Tuning a nanobody against a Pseudomonas HigA antitoxin

The surface this nanobody covers on its target, a HigA family addiction module antitoxin from Pseudomonas, is mostly helical. It combines nonpolar side chains, a glutamate and a stretch near the N-terminus. Every structure, gain, loss and tie described here is computed, not measured.

Target sequence: MSRIGMRPIHPGEILSEEFLKPLGMTTEALARSLNETEAEIGDVVSQQAGVSAGLAKKLSIQLNTTPEFWLNLQSSFDLRTAQIERG

Starting nanobody: QVQLVESGGGLVQAGGSLRLSCAASGITSSDLFMAWYRQDPGKQRALVARINYGGIAKYDDSVKGRFTISRDNAKNTVHLQMNSLKPEDTAVYYCNAFDPVVNENYWGQGTQVTVSS

Residues are numbered sequentially along each chain, not by an antibody scheme. Each trial mutates the parent, meaning the best nanobody so far.

1. Do you think Pro100→Gly and Val102→Ser, both in CDR3, push affinity up or down? Result: Far down, by prediction. In the parent, Pro100 rests against target Ile14, Phe69 and Leu73, and the backbone of Val102 hydrogen-bonds to target Arg80. The variant cannot be placed reliably. Glycine may cost both packing and loop stiffness, though the two mutations are not tested separately.

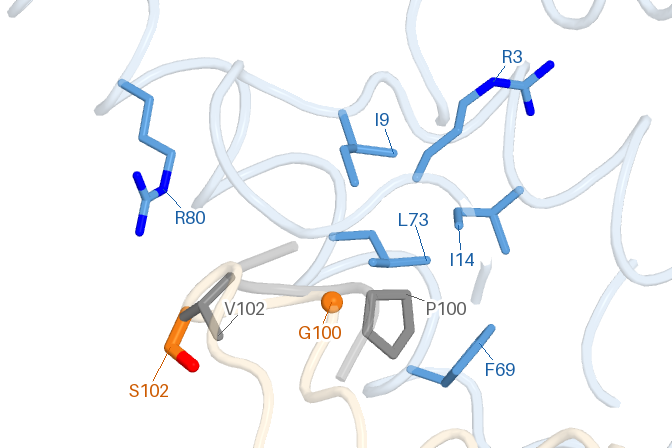
Pro100→Gly and Val102→Ser near target Ile14, Phe69, Leu73 and Arg80, with old side chains gray, new ones orange and target residues blue. Dashes in these pictures mark polar contacts in a single prediction; only those that persist from model to model count as bonds in the text.

2. Suppose Phe98→Trp is introduced into CDR3. What happens to binding? Result: It is predicted to improve greatly. Phenylalanine touches only target Ile9, whereas tryptophan also reaches Ile14 and Glu18. The larger ring probably covers surface that the smaller one leaves open. This variant becomes the parent.

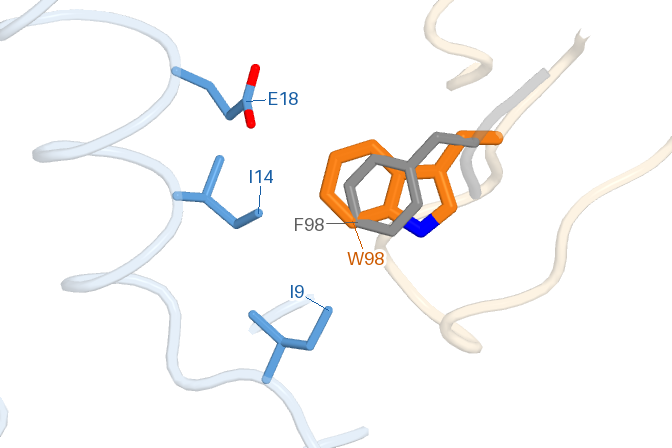
Phe98→Trp with target Ile9, Ile14 and Glu18.

3. Is binding lost with Asp31→Pro in CDR1 and Ile56→Leu in CDR2? Result: Yes, predicted binding falls sharply. The parent's Asp31 lies against target Phe69, and its Ile56 against target Phe19 and Leu23. No dependable complex emerges. Proline may distort CDR1, or leucine's different branching may fit poorly.

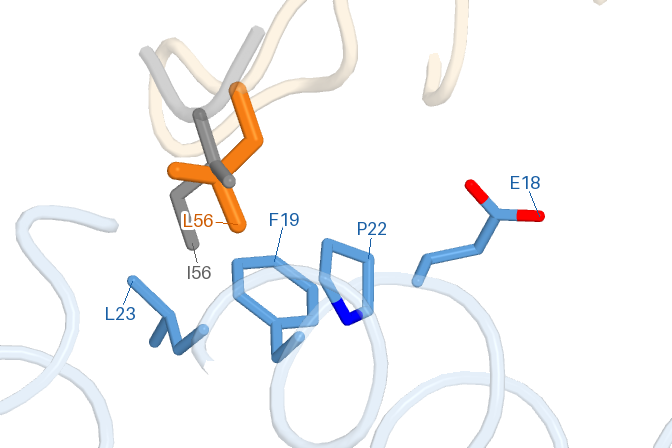
Ile56→Leu with target Phe19, Pro22 and Leu23.

4. Does pairing Arg50→Thr in CDR2 with Asn103→Tyr in CDR3 favour binding or disfavour it? Result: It strongly disfavours it in the model. Thr50 touches target Met1 but gives up arginine's salt bridge to Glu18. Tyr103 meets target Pro8, Ile9 and Arg80, and hydrogen-bonds to the backbone of Ile9 instead of Arg7. Binder Trp98 and Pro100 also lose some packing, and the new contacts apparently cannot compensate.

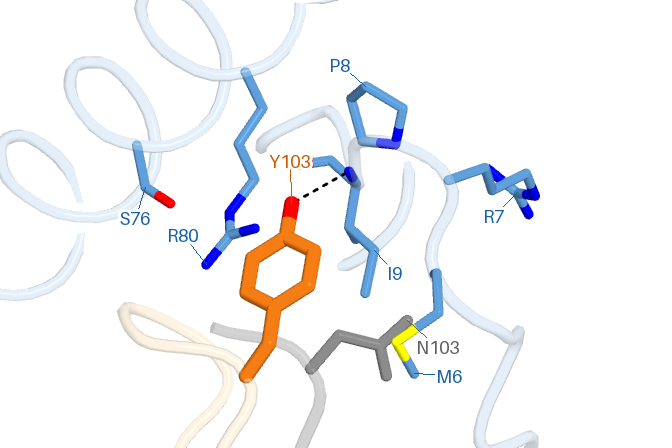
Asn103→Tyr with target Arg7, Pro8, Ile9 and Arg80.

5. Which way would you expect Gly54→Asp in CDR2 and Pro100→His to move affinity? Result: Steeply down, as computed. The parent's Gly54 only grazes target Phe19, Leu63 and Asn64, while its Pro100 sits on target Ile14 and Phe69. The variant's position is uncertain. A bulky, polar histidine may suit that nonpolar patch badly, but the added charge at 54 could also matter.

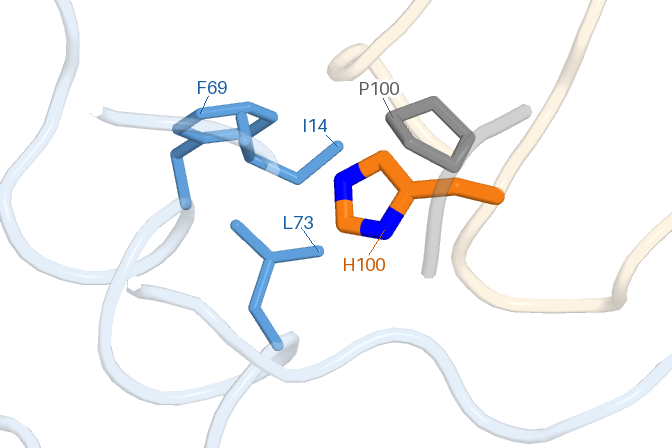
Pro100→His, laid onto the parent's pose, with target Ile14, Phe69 and Leu73.

6. If the binder takes on Asn52→Trp and Gly54→Ile, both in CDR2, what happens to binding? Result: Little change is predicted. Asn52's hydrogen bond to the backbone of target Glu18 gives way to one with the backbone of Leu63, and the tryptophan lies against target Phe19, Thr65 and Phe69. Ile54 meets target Asn64, and binder Asp31 gains a hydrogen bond to target Thr66, but binder Phe33 leaves target Phe69. Gains and losses seem to cancel, and the parent stays.

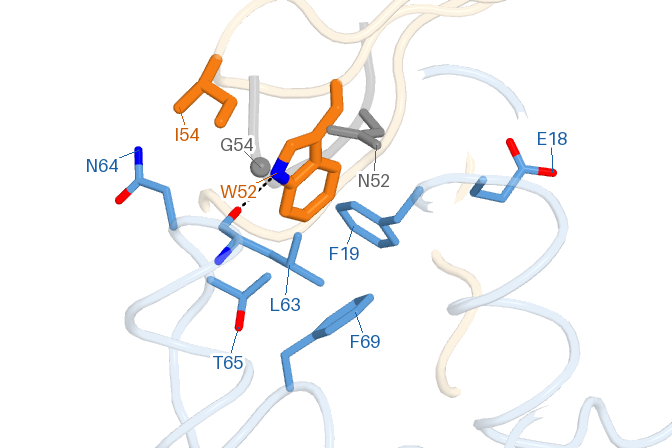
Asn52→Trp and Gly54→Ile with target Phe19, Leu63, Asn64 and Phe69.

7. Do Arg50→Phe and, in CDR3, Val101→Lys cost binding? Result: Yes, a large decline is predicted. Phenylalanine cannot form the salt bridge to target Glu18. Lys101 keeps valine's contact with target Asn72, but loses Leu73 and the backbone hydrogen bond to Ser76. Binder Pro100 also slips off target Phe69. The pair plausibly removes a useful charge and adds an ill-placed one.

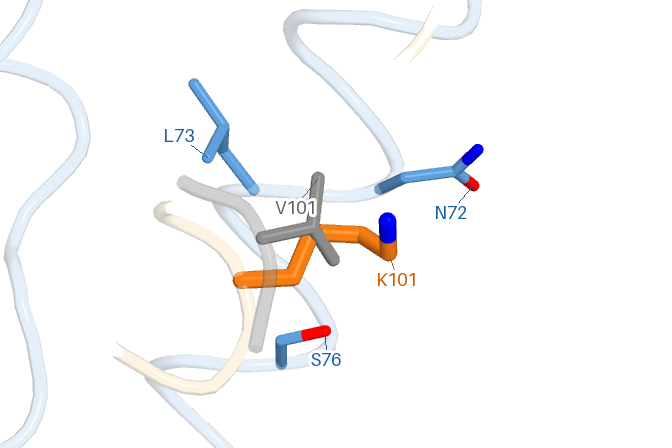
Val101→Lys with target Asn72, Leu73 and Ser76.

8. Do Ser30→Asp and Asp31→Asn in CDR1, together with Val101→Ile, favour binding or disfavour it? Result: They favour it, by prediction. Ile101 keeps valine's contacts and adds target Phe69, as a slightly longer nonpolar side chain might. Binder position 31 touches Phe69 either way, and position 30 has no lasting contact. Isoleucine makes the visible difference, but the credit belongs to the set, and all three carry forward.

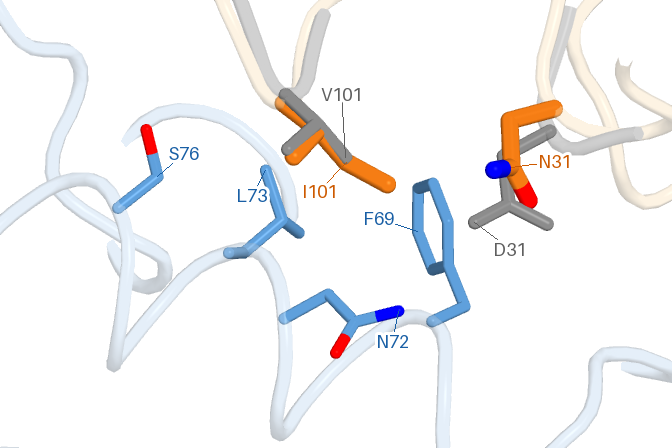
Val101→Ile and Asp31→Asn with target Phe69, Asn72, Leu73 and Ser76.

9. In your view, does Asn52→Leu raise or lower affinity? Result: It lowers predicted affinity. Leucine touches target Pro22 in place of Phe19 and cannot hydrogen-bond to the Glu18 backbone. Binder Phe33 and Ile56 also lose target Phe19, while binder Tyr53 shifts onto it from Phe69. Since trial 6 gives up the same hydrogen bond without net harm, the disturbed packing may be the better explanation.

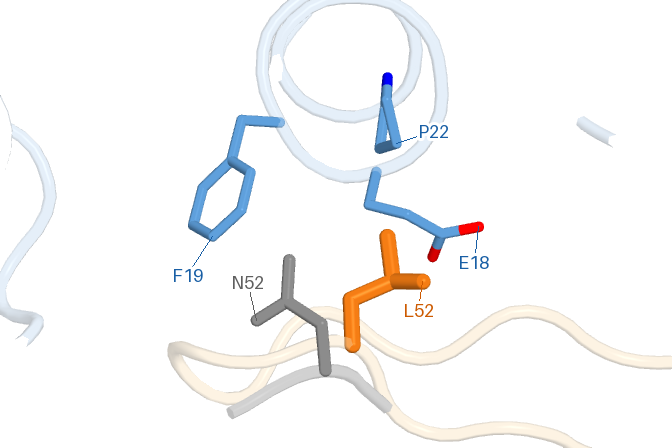
Asn52→Leu with target Glu18, Phe19 and Pro22.

10. Suppose Phe33→Trp, Tyr53→Gln and Ile101→Met arrive together, one in each CDR. How does binding respond? Result: It is expected to weaken greatly. All three parent residues touch target Phe69, and Phe33 also covers target Glu18 and Phe19. Reshaping so much around one ring may spoil the fit, but there is no trustworthy structure to show how.

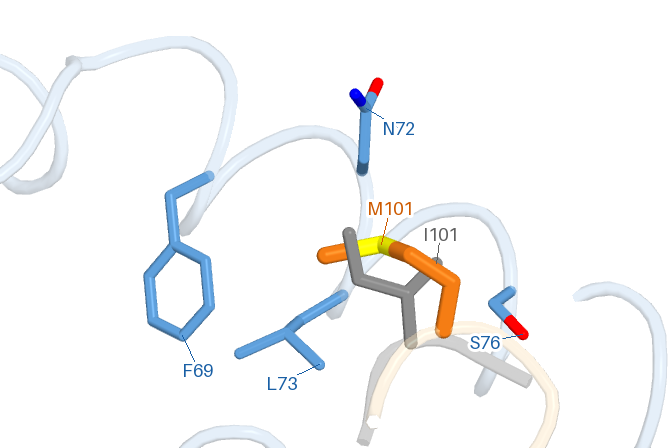
Ile101→Met with target Phe69, Asn72, Leu73 and Ser76.

11. Is binding lost with Asn31→Asp, Trp98→Leu and Ile101→Pro? Result: Yes, modelled binding drops steeply. The variant finds no clear placement. Leucine probably cannot span target Ile9, Ile14 and Glu18 as tryptophan does, and proline may bend the backbone where Ile101 hydrogen-bonds to target Ser76.

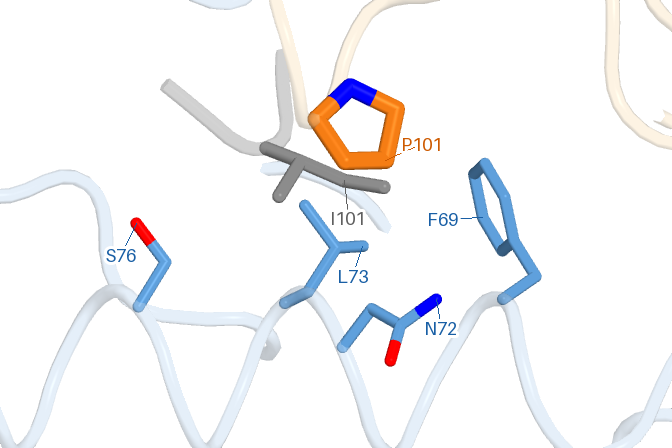
Ile101→Pro with target Phe69, Asn72, Leu73 and Ser76.

12. Does Asn52→Thr, with Asn105→His in CDR3, help binding or hinder it? Result: It helps, in the model. Thr52 stays against target Phe19 without asparagine's hydrogen bond, and binder position 105 makes no lasting contact before or after. Binder Tyr53 even loses target Thr65 and Phe69, so these contacts do not explain the gain. Both mutations join the parent.

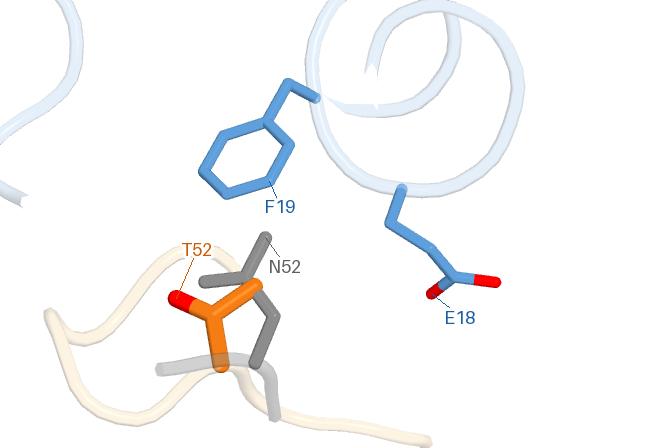
Asn52→Thr with target Glu18 and Phe19.

13. Would you say Asn31→Phe, Gly54→Ser and Asn103→Val push affinity up or down? Result: Down by a wide predicted margin. The parent's Asn103 nestles against target Gly5 and Ile9 and hydrogen-bonds to the backbones of Gly5 and Arg7. Valine's side chain cannot make such bonds. However, Gly54's backbone bond to target Asn64 and Asn31's contact with target Phe69 are also at stake, and the variant gives no reliable complex to inspect.

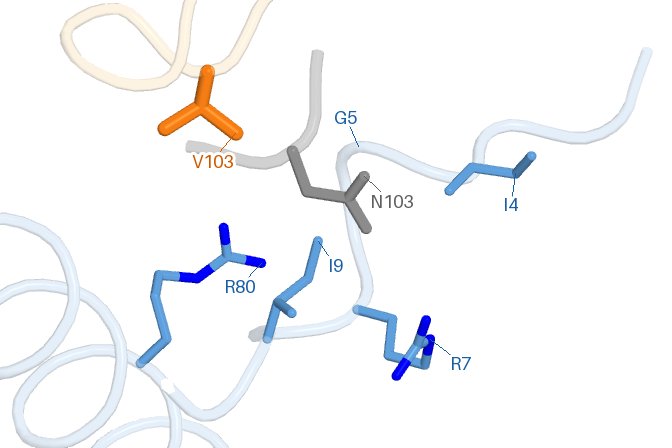
Asn103→Val, laid onto the parent's pose, with target Gly5, Arg7 and Ile9.

14. Imagine making Asn31→Ile, Ile56→Asn and Val102→Asn. What becomes of binding? Result: It is predicted to weaken severely. The parent's Asn31 touches target Phe69, its Ile56 covers target Phe19 and Leu23, and its Val102 merely brushes the surface. A polar amide at 56 seems a poor partner for those nonpolar residues, though the variant's arrangement is unresolved.

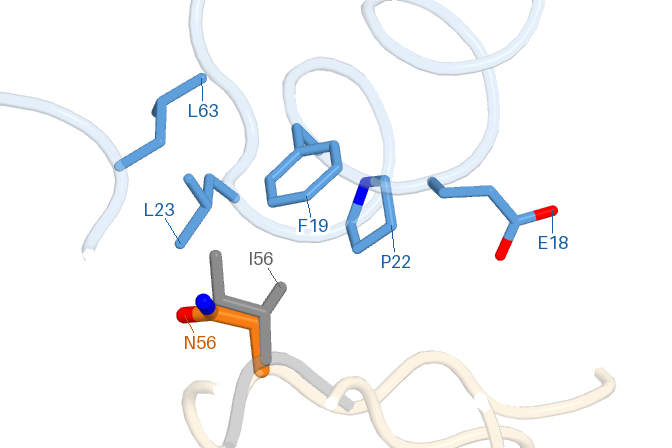
Ile56→Asn, laid onto the parent's pose, with target Phe19 and Leu23.

15. Does binding suffer with Asn31→Asp and Asn103→Ser? Result: Yes, computed binding declines. Asp31 still touches target Phe69, but Ser103 loses the hydrogen bonds to target Gly5 and Arg7 and only skims that stretch. Binder Trp98 parts from target Ile9, and binder Lys58 stops packing against target Glu18. Serine may be too short, although the new charge at 31 could contribute.

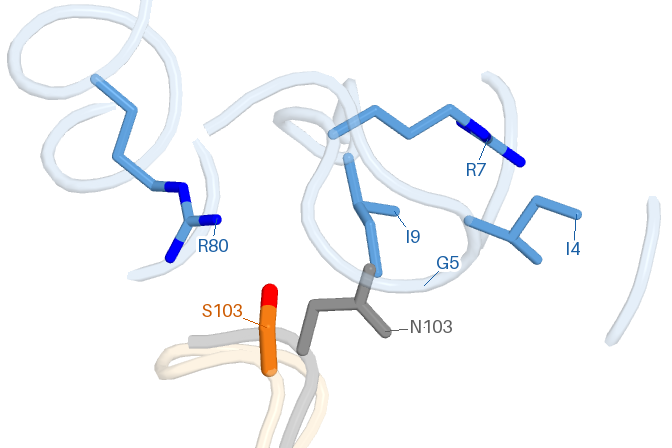
Asn103→Ser with target Gly5, Arg7, Ile9 and Arg80.

16. Does Trp98→Phe favour binding or disfavour it? Result: It disfavours it, by prediction. The smaller ring keeps target Ile9 but loses Ile14 and Glu18. Packing also lapses between binder Lys58 and target Glu18, and between binder Ile101 and target Phe69. As in trial 2, tryptophan's reach appears to matter, and the parent is retained.

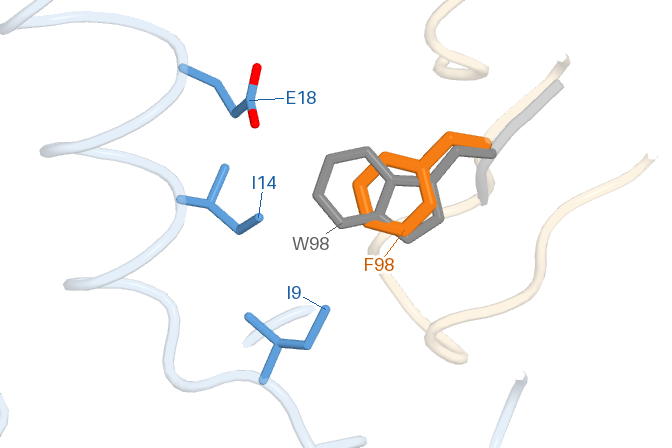
Trp98→Phe with target Ile9, Ile14 and Glu18.

The best design comes from trial 12 and is predicted to bind far better than the starting nanobody. It carries Ser30→Asp, Asp31→Asn, Asn52→Thr, Phe98→Trp, Val101→Ile and Asn105→His, and its interface is modelled with confidence.

Final nanobody: QVQLVESGGGLVQAGGSLRLSCAASGITSDNLFMAWYRQDPGKQRALVARITYGGIAKYDDSVKGRFTISRDNAKNTVHLQMNSLKPEDTAVYYCNAWDPIVNEHYWGQGTQVTVSS

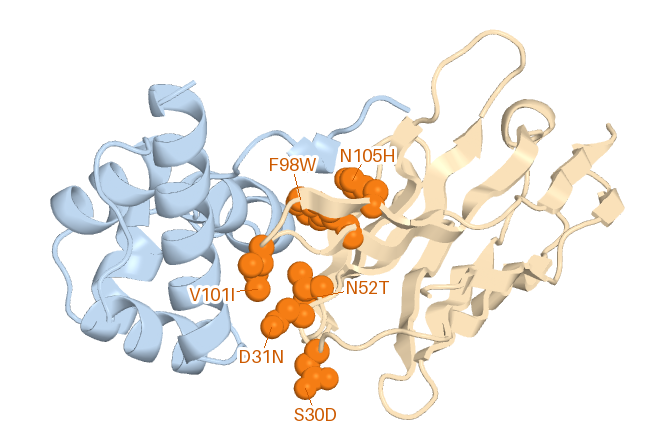
The final complex, with the target pale blue, the binder pale orange and side chains that differ from the start as orange spheres.

Against this target, the predictions favour a CDR3 with closely fitting nonpolar side chains. Binder Trp98 spans target Ile9, Ile14 and Glu18, and is the only gain traced to a single mutation. Binder Pro100 and Ile101 cover the patch around target Phe69, while binder Asn103 supplies an amide for the target's N-terminal backbone.

In the other loops, the favoured design places positive charges, Arg50 and Lys58, beside target Glu18. It surrounds target Phe19 with the binder's aromatic Phe33, compact Thr52 and branched Ile56. Binder Asn31 touches target Phe69, and binder Gly54 hydrogen-bonds through its backbone to target Asn64.

The predictions argue directly against phenylalanine at binder position 98 and leucine at 52. Less certainly, because these mutations come in groups, they discourage replacing Arg50, Pro100 or Asn103, making position 56 polar, or putting lysine or proline at 101. New contacts alone are no promise of better predicted binding, especially when neighbouring residues lose theirs.